# Shaping a minibinder against a bacterial PIN domain protein

The surface in question belongs to a bacterial PIN domain-containing protein. Its helices present leucines among acidic and basic side chains, and a neighboring loop offers a tryptophan and backbone groups available for hydrogen bonding. A 67-residue minibinder covers this patch.

Target sequence: MPSIFMDRVVIDANIFVPARMNARGAPRAVLRLALERQIVPVFGNALLREYEDVLSRDRLFASAPATRGDIDTLLDALLSVSEWRSIYYLWRPNLPDEGDNHLIELAVAANAEAIITANTKDFARADLVFEGLNVVTAGGYLETRSQS

Starting binder: MTIFEYFAAKSPGFRDALERKLRHYRETGSLEGLEPRREDFPEFTDEEWDFFPRWLPRPVRYAAALQ

At the start, the binder's N-terminal residues lie along the target from Val81 to Trp84, while its third helix makes the remaining contacts. Every structure and every effect on binding described here is computed, not measured in an experiment. Each trial makes one change to the working design, the best sequence so far, and is judged against it.

## Trial 1: Glu47Leu

Leucine replaces Glu47 in the binder's third helix, and the variant is predicted to bind much more weakly. The glutamate rests against the target's Trp84 and Ser86, hydrogen-bonds to the backbone of Ile87, and uses its own backbone to bond with Asn45. The variant has no reliable bound structure, perhaps because a hydrocarbon side chain cannot keep the bond to Ile87.

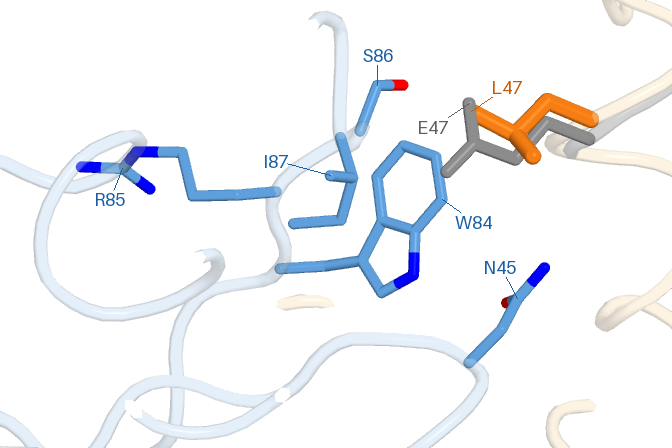
Glu47Leu overlaid on the earlier design's pose, with the old side chain in gray, the new one in orange, and target residues including Asn45, Trp84, Ser86 and Ile87 in blue. These views use one predicted model apiece and draw its polar contacts as dashes; the text goes by what most predictions agree on, which may be fewer bonds.

## Trial 2: Trp55Ile

Swapping Trp55, in the same helix, for isoleucine is strongly disfavored by the calculation. The tryptophan only grazes the target's Leu48 and Leu79, yet without it the binder's placement becomes uncertain. Such light contact does not explain the loss, though the large ring may support the binder's own fold.

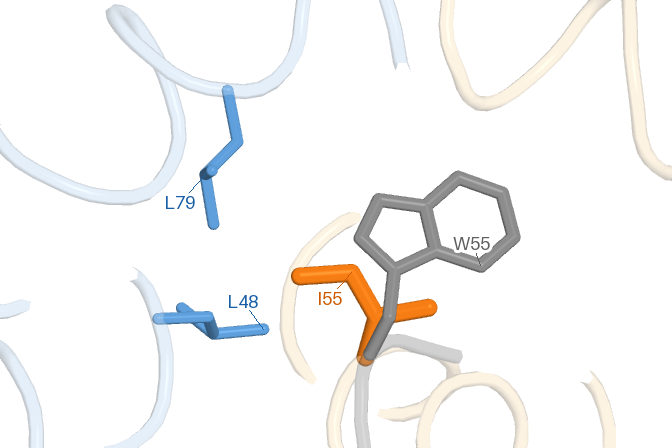
Trp55Ile, shown with the target's Leu48 and Leu79.

## Trial 3: Ala17Ile

With isoleucine in place of Ala17, in the second helix, the binder is predicted to bind more tightly. Neither residue makes lasting contact with the target, so any benefit is presumably indirect, perhaps through fuller packing within the binder. Ile17 joins the working design.

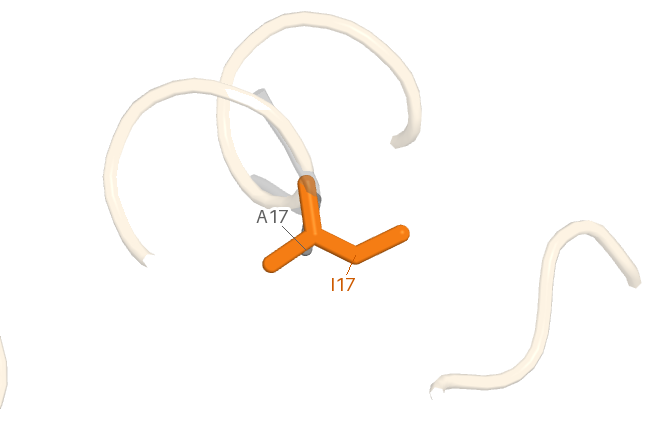
Ala17Ile, with no target residue near enough to be drawn.

## Trial 4: Glu47Arg

The design carrying Glu47Arg is expected to be a far weaker binder. In the working design, the glutamate lies against the target's Ser86 and hydrogen-bonds to the backbone of Ile87; the arginine variant cannot be placed with confidence. Like leucine, arginine lacks a side chain that readily accepts hydrogen bonds, which could account for both results.

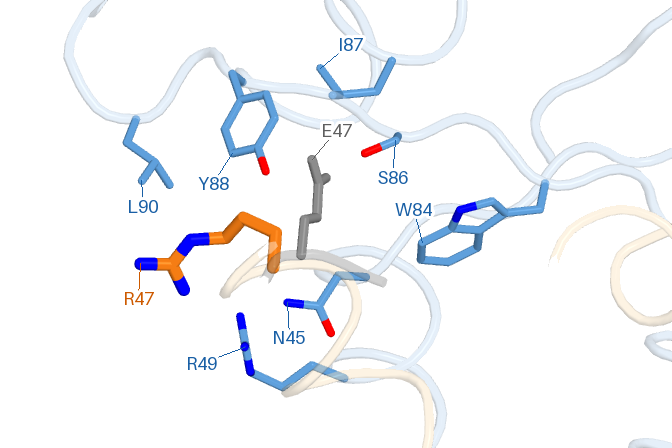
Glu47Arg among target residues including Asn45, Arg49, Trp84, Ser86 and Ile87.

## Trial 5: Tyr6Glu

Changing Tyr6 in the binder's first helix to glutamate makes predicted binding much weaker. The tyrosine sits against the target's Trp84, which the glutamate hardly reaches. A smaller, charged side chain is probably a poor cover for that broad aromatic surface.

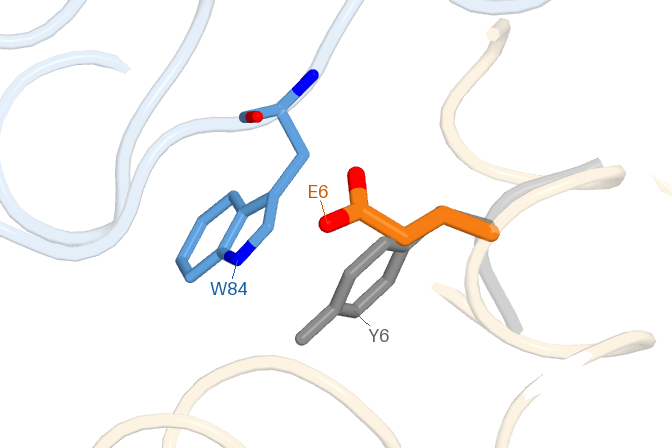
Tyr6Glu beside the target's Trp84.

## Trial 6: Leu18Phe

The calculation favors phenylalanine over Leu18 in the binder's second helix. This position has no consistent contact with the target before or after, so the interface offers no direct explanation. The larger ring might help hold the binder's helices together. Phe18 is carried forward alongside Ile17.

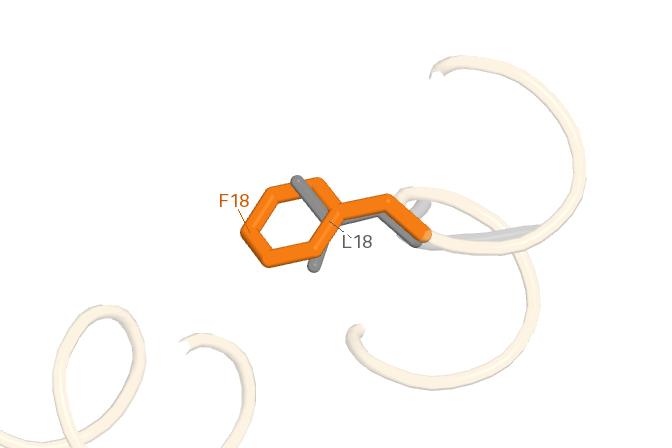
Leu18Phe, with no target residue within drawing range.

## Trial 7: Phe51Tyr

Phe51Tyr adds a hydroxyl to a ring in the binder's third helix, and the result is predicted to bind far more weakly. Both rings nestle against the target's Asn45, Leu48 and Trp84, but their neighbors are affected. The binder's Glu47 loses its backbone hydrogen bond to Asn45 and its contact with Trp84, and the binder's Arg54 stops leaning on the target's Arg49. The site may be too snug to take a hydroxyl without shifting its surroundings.

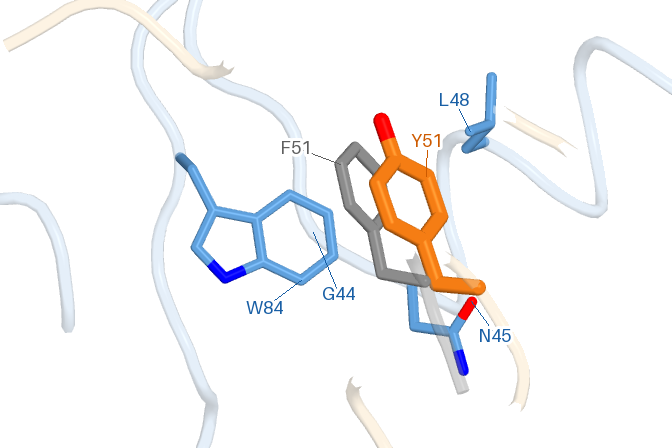
Phe51Tyr with the target's Gly44, Asn45, Leu48 and Trp84.

## Trial 8: Asp50Thr

Threonine in place of the binder's Asp50 is heavily disfavored by the calculation. From the third helix, the aspartate hydrogen-bonds to the target's Asn45 and forms a salt bridge with Arg49. No dependable complex emerges for the variant. Threonine lacks the charge and, being branched near the backbone, suits helices poorly; either could contribute.

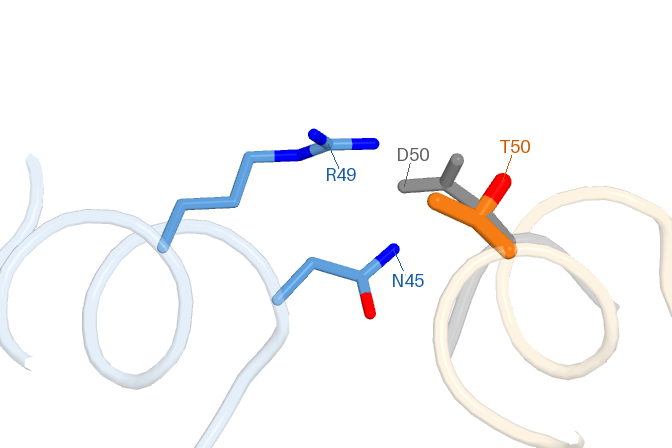
Asp50Thr superimposed on the earlier design's pose, next to the target's Asn45 and Arg49.

## Trial 9: Tyr62His

Replacing Tyr62, late in the third helix, with histidine is expected to give a much weaker binder. The tyrosine spreads across the target's Asp76, Ala77 and Ser80. With histidine the bound arrangement is uncertain, possibly because a smaller, more polar ring covers this stretch of helix less well.

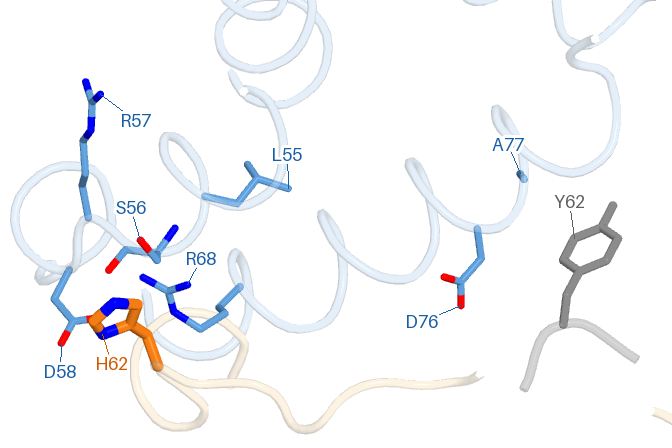
Tyr62His laid onto the earlier design's pose, with target residues including Arg57, Arg68, Asp76 and Ala77.

## Trial 10: Tyr6Trp

When Tyr6 becomes tryptophan, the binder is predicted to bind much more weakly. The tyrosine's contact with the target's Trp84 gives way to a complex too uncertain to interpret. Taken with the glutamate result, this suggests that the position depends on size and shape, and that being aromatic is not enough.

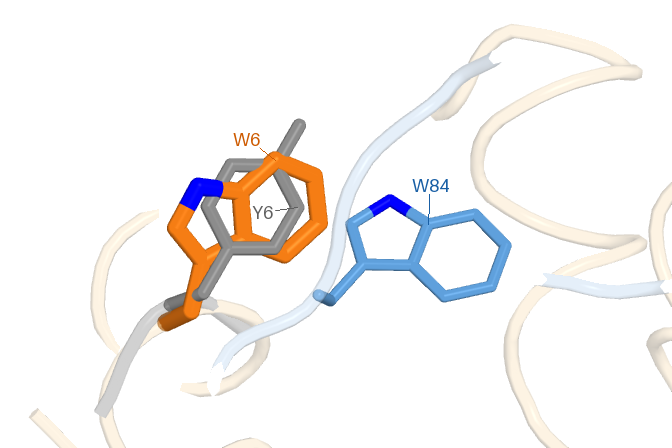
Tyr6Trp and the target's Trp84, with the variant overlaid on the earlier design's pose.

## Trial 11: Tyr62Arg

The calculation strongly disfavors arginine in place of the binder's Tyr62. A positive charge might seem a good match for the target's Asp76, but the variant finds no convincing position. The tyrosine also covers Ala77 and Ser80, and its fit over that patch may be what both arginine and histidine fail to reproduce.

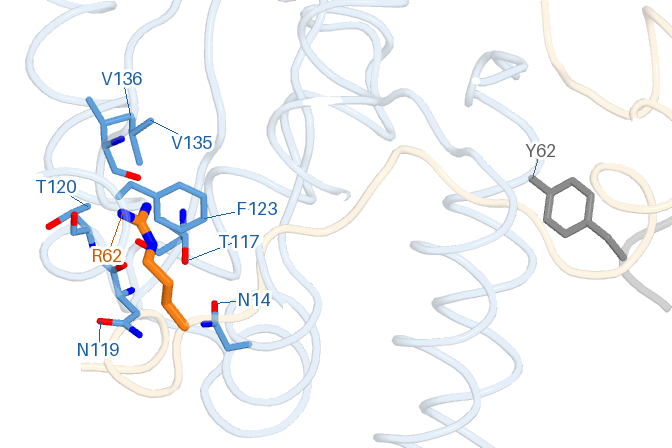
Tyr62Arg superimposed on the earlier design's pose, with target residues including Asn14, Asn119, Thr120 and Phe123.

## Trial 12: Phe51Glu

Turning the binder's Phe51 into glutamate sharply weakens predicted binding. The ring ordinarily lies among the target's Asn45, Leu48 and Trp84, whereas the variant has no trustworthy placement. Burying a carboxylate beside leucine and tryptophan would likely strip it of water with little in return.

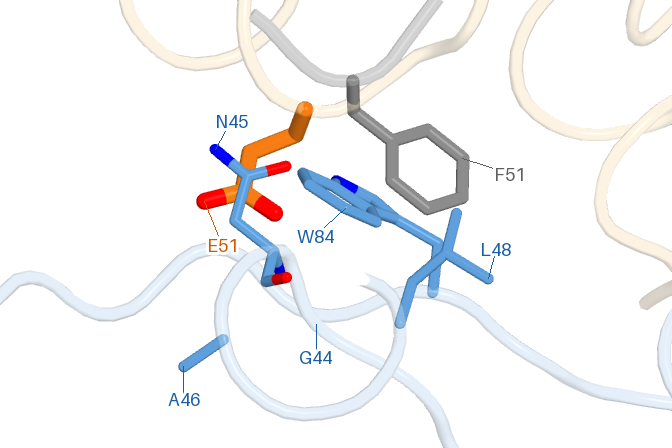
Phe51Glu laid onto the earlier design's pose, near target residues including Asn45, Leu48 and Trp84.

## Trial 13: Phe51Leu

A design with leucine instead of Phe51 is expected to be a far weaker binder. Leucine is hydrophobic, yet the ring's contacts with the target's Asn45, Leu48 and Trp84 have no reliably modelled counterpart in the variant. With tyrosine and glutamate also disfavored, the site appears to call for phenylalanine's particular flat, nonpolar shape.

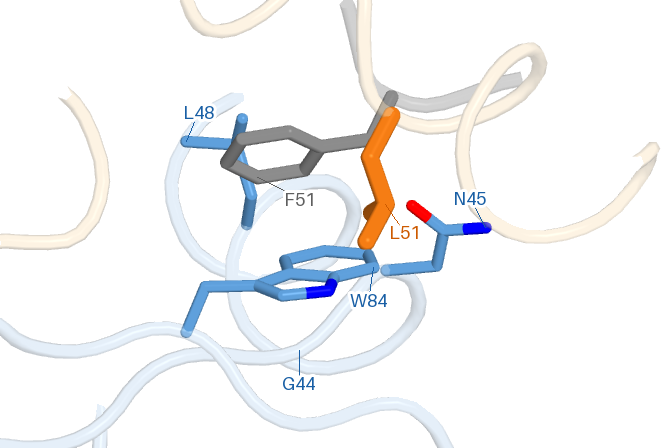
Phe51Leu overlaid on the earlier design's pose, with the target's Gly44, Asn45, Leu48 and Trp84.

## Trial 14: Arg61Glu

Arg61Glu reverses a charge in the binder's third helix, and this variant is predicted to bind more weakly. The arginine forms a salt bridge with the target's Asp76, while the glutamate keeps no regular contact. Losing that pairing and bringing a negative charge toward an acidic patch are plausible causes.

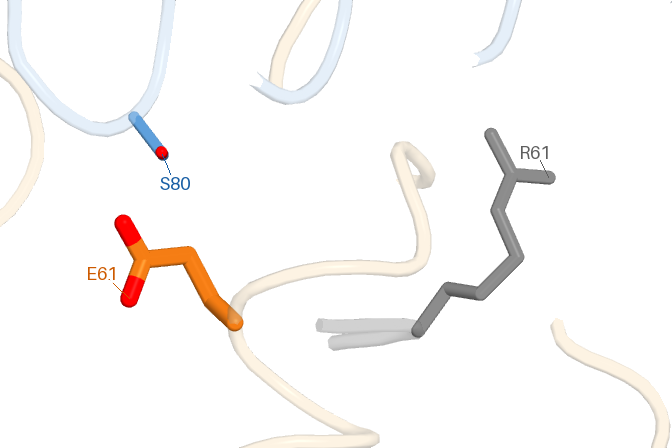
Arg61Glu and the target's Ser80, with the old binder laid onto the new pose.

## Trial 15: Arg61Asn

Asparagine in place of the binder's Arg61 is strongly disfavored by the calculation. Short and neutral, it cannot supply the salt bridge to the target's Asp76, and the binder's position is left in doubt. Both changes here point to the value of a long, positive side chain, although the contacts do not explain why asparagine costs more than glutamate.

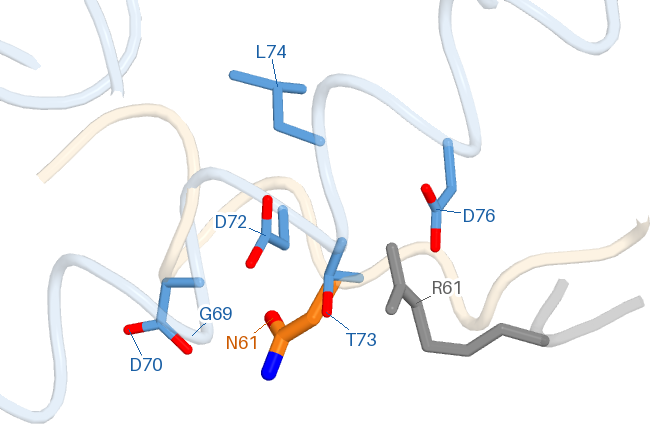
Arg61Asn superimposed on the earlier design's pose, with target residues including Asp70, Asp72 and Asp76.

## Trial 16: Arg58Tyr

With tyrosine replacing Arg58 in its third helix, the binder is predicted to bind more tightly. The arginine forms salt bridges with the target's Asp72 and Asp76 and lies along Leu75, Asp76 and Leu79. The tyrosine gives up those bridges, stays against Leu75 and Leu79, and reaches Leu48 and Glu52, hydrogen-bonding to the latter. Elsewhere, the binder's Glu47 loses contact with the target's Trp84.

A ring among leucines, with a polar partner for its hydroxyl, seems to outweigh these losses. Tyr58 enters the working design.

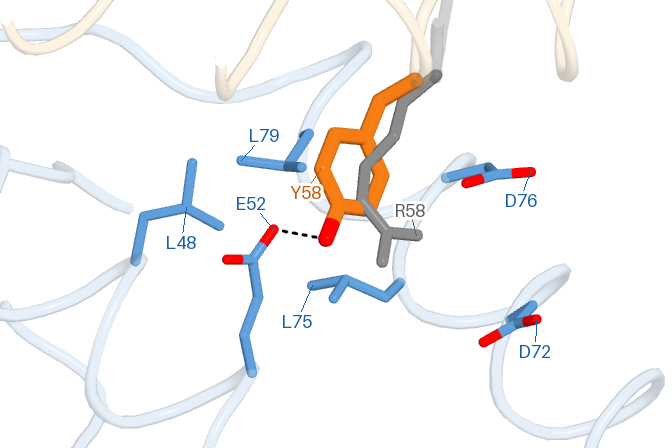
Arg58Tyr with the target's Leu48, Glu52, Asp72, Leu75, Asp76 and Leu79.

## The design with Ala17Ile, Leu18Phe and Arg58Tyr

The best design overall combines these three changes. It is predicted to bind much more tightly than the starting binder, and its interface is modelled with confidence.

Final binder: MTIFEYFAAKSPGFRDIFERKLRHYRETGSLEGLEPRREDFPEFTDEEWDFFPRWLPYPVRYAAALQ

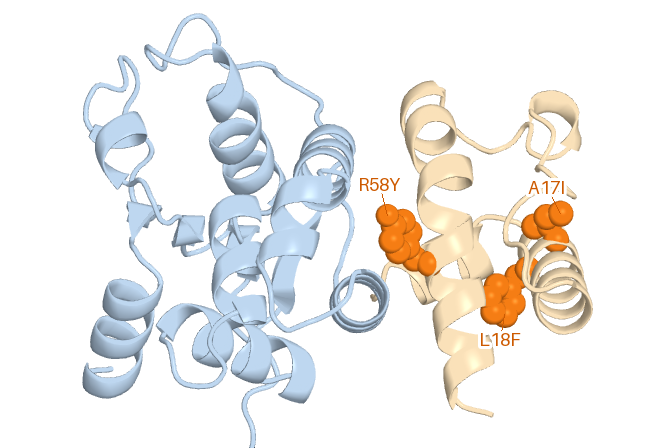
The whole final complex, with the target in pale blue, the binder in pale orange, and the side chains from Ala17Ile, Leu18Phe and Arg58Tyr as orange spheres.

## What this target wants from a binder

The predictions favor closely fitted aromatic rings. The binder's Phe51 sits among the target's Asn45, Leu48 and Trp84; its Tyr6 also covers Trp84; and its Tyr62 spans Asp76, Ala77 and Ser80. Every replacement tried at these positions is strongly disfavored, even by similar residues. At binder position 58, a tyrosine meeting the target's leucines and Glu52 is preferred to a salt-bridging arginine.

Around these rings, the calculation favors specific polar partners: the binder's Glu47 for the backbone of the target's Ile87, and its Arg61 for Asp76. At binder position 50, aspartate is preferred to threonine, although its initial contacts do not persist in the final model. The backbone hydrogen bond from the binder's Ile3 to the target's Ser82 remains, as does the salt bridge from its Arg54 to Glu52, but neither position is tested.

Binder positions with little or no target contact also count, with the bulkier option favored at Ile17, Phe18 and Trp55, possibly for internal support. The predictions argue against shrinking those residues, resizing or charging the rings at 6, 51 and 62, or removing the acids at 47 and 50 or the positive charge at 61.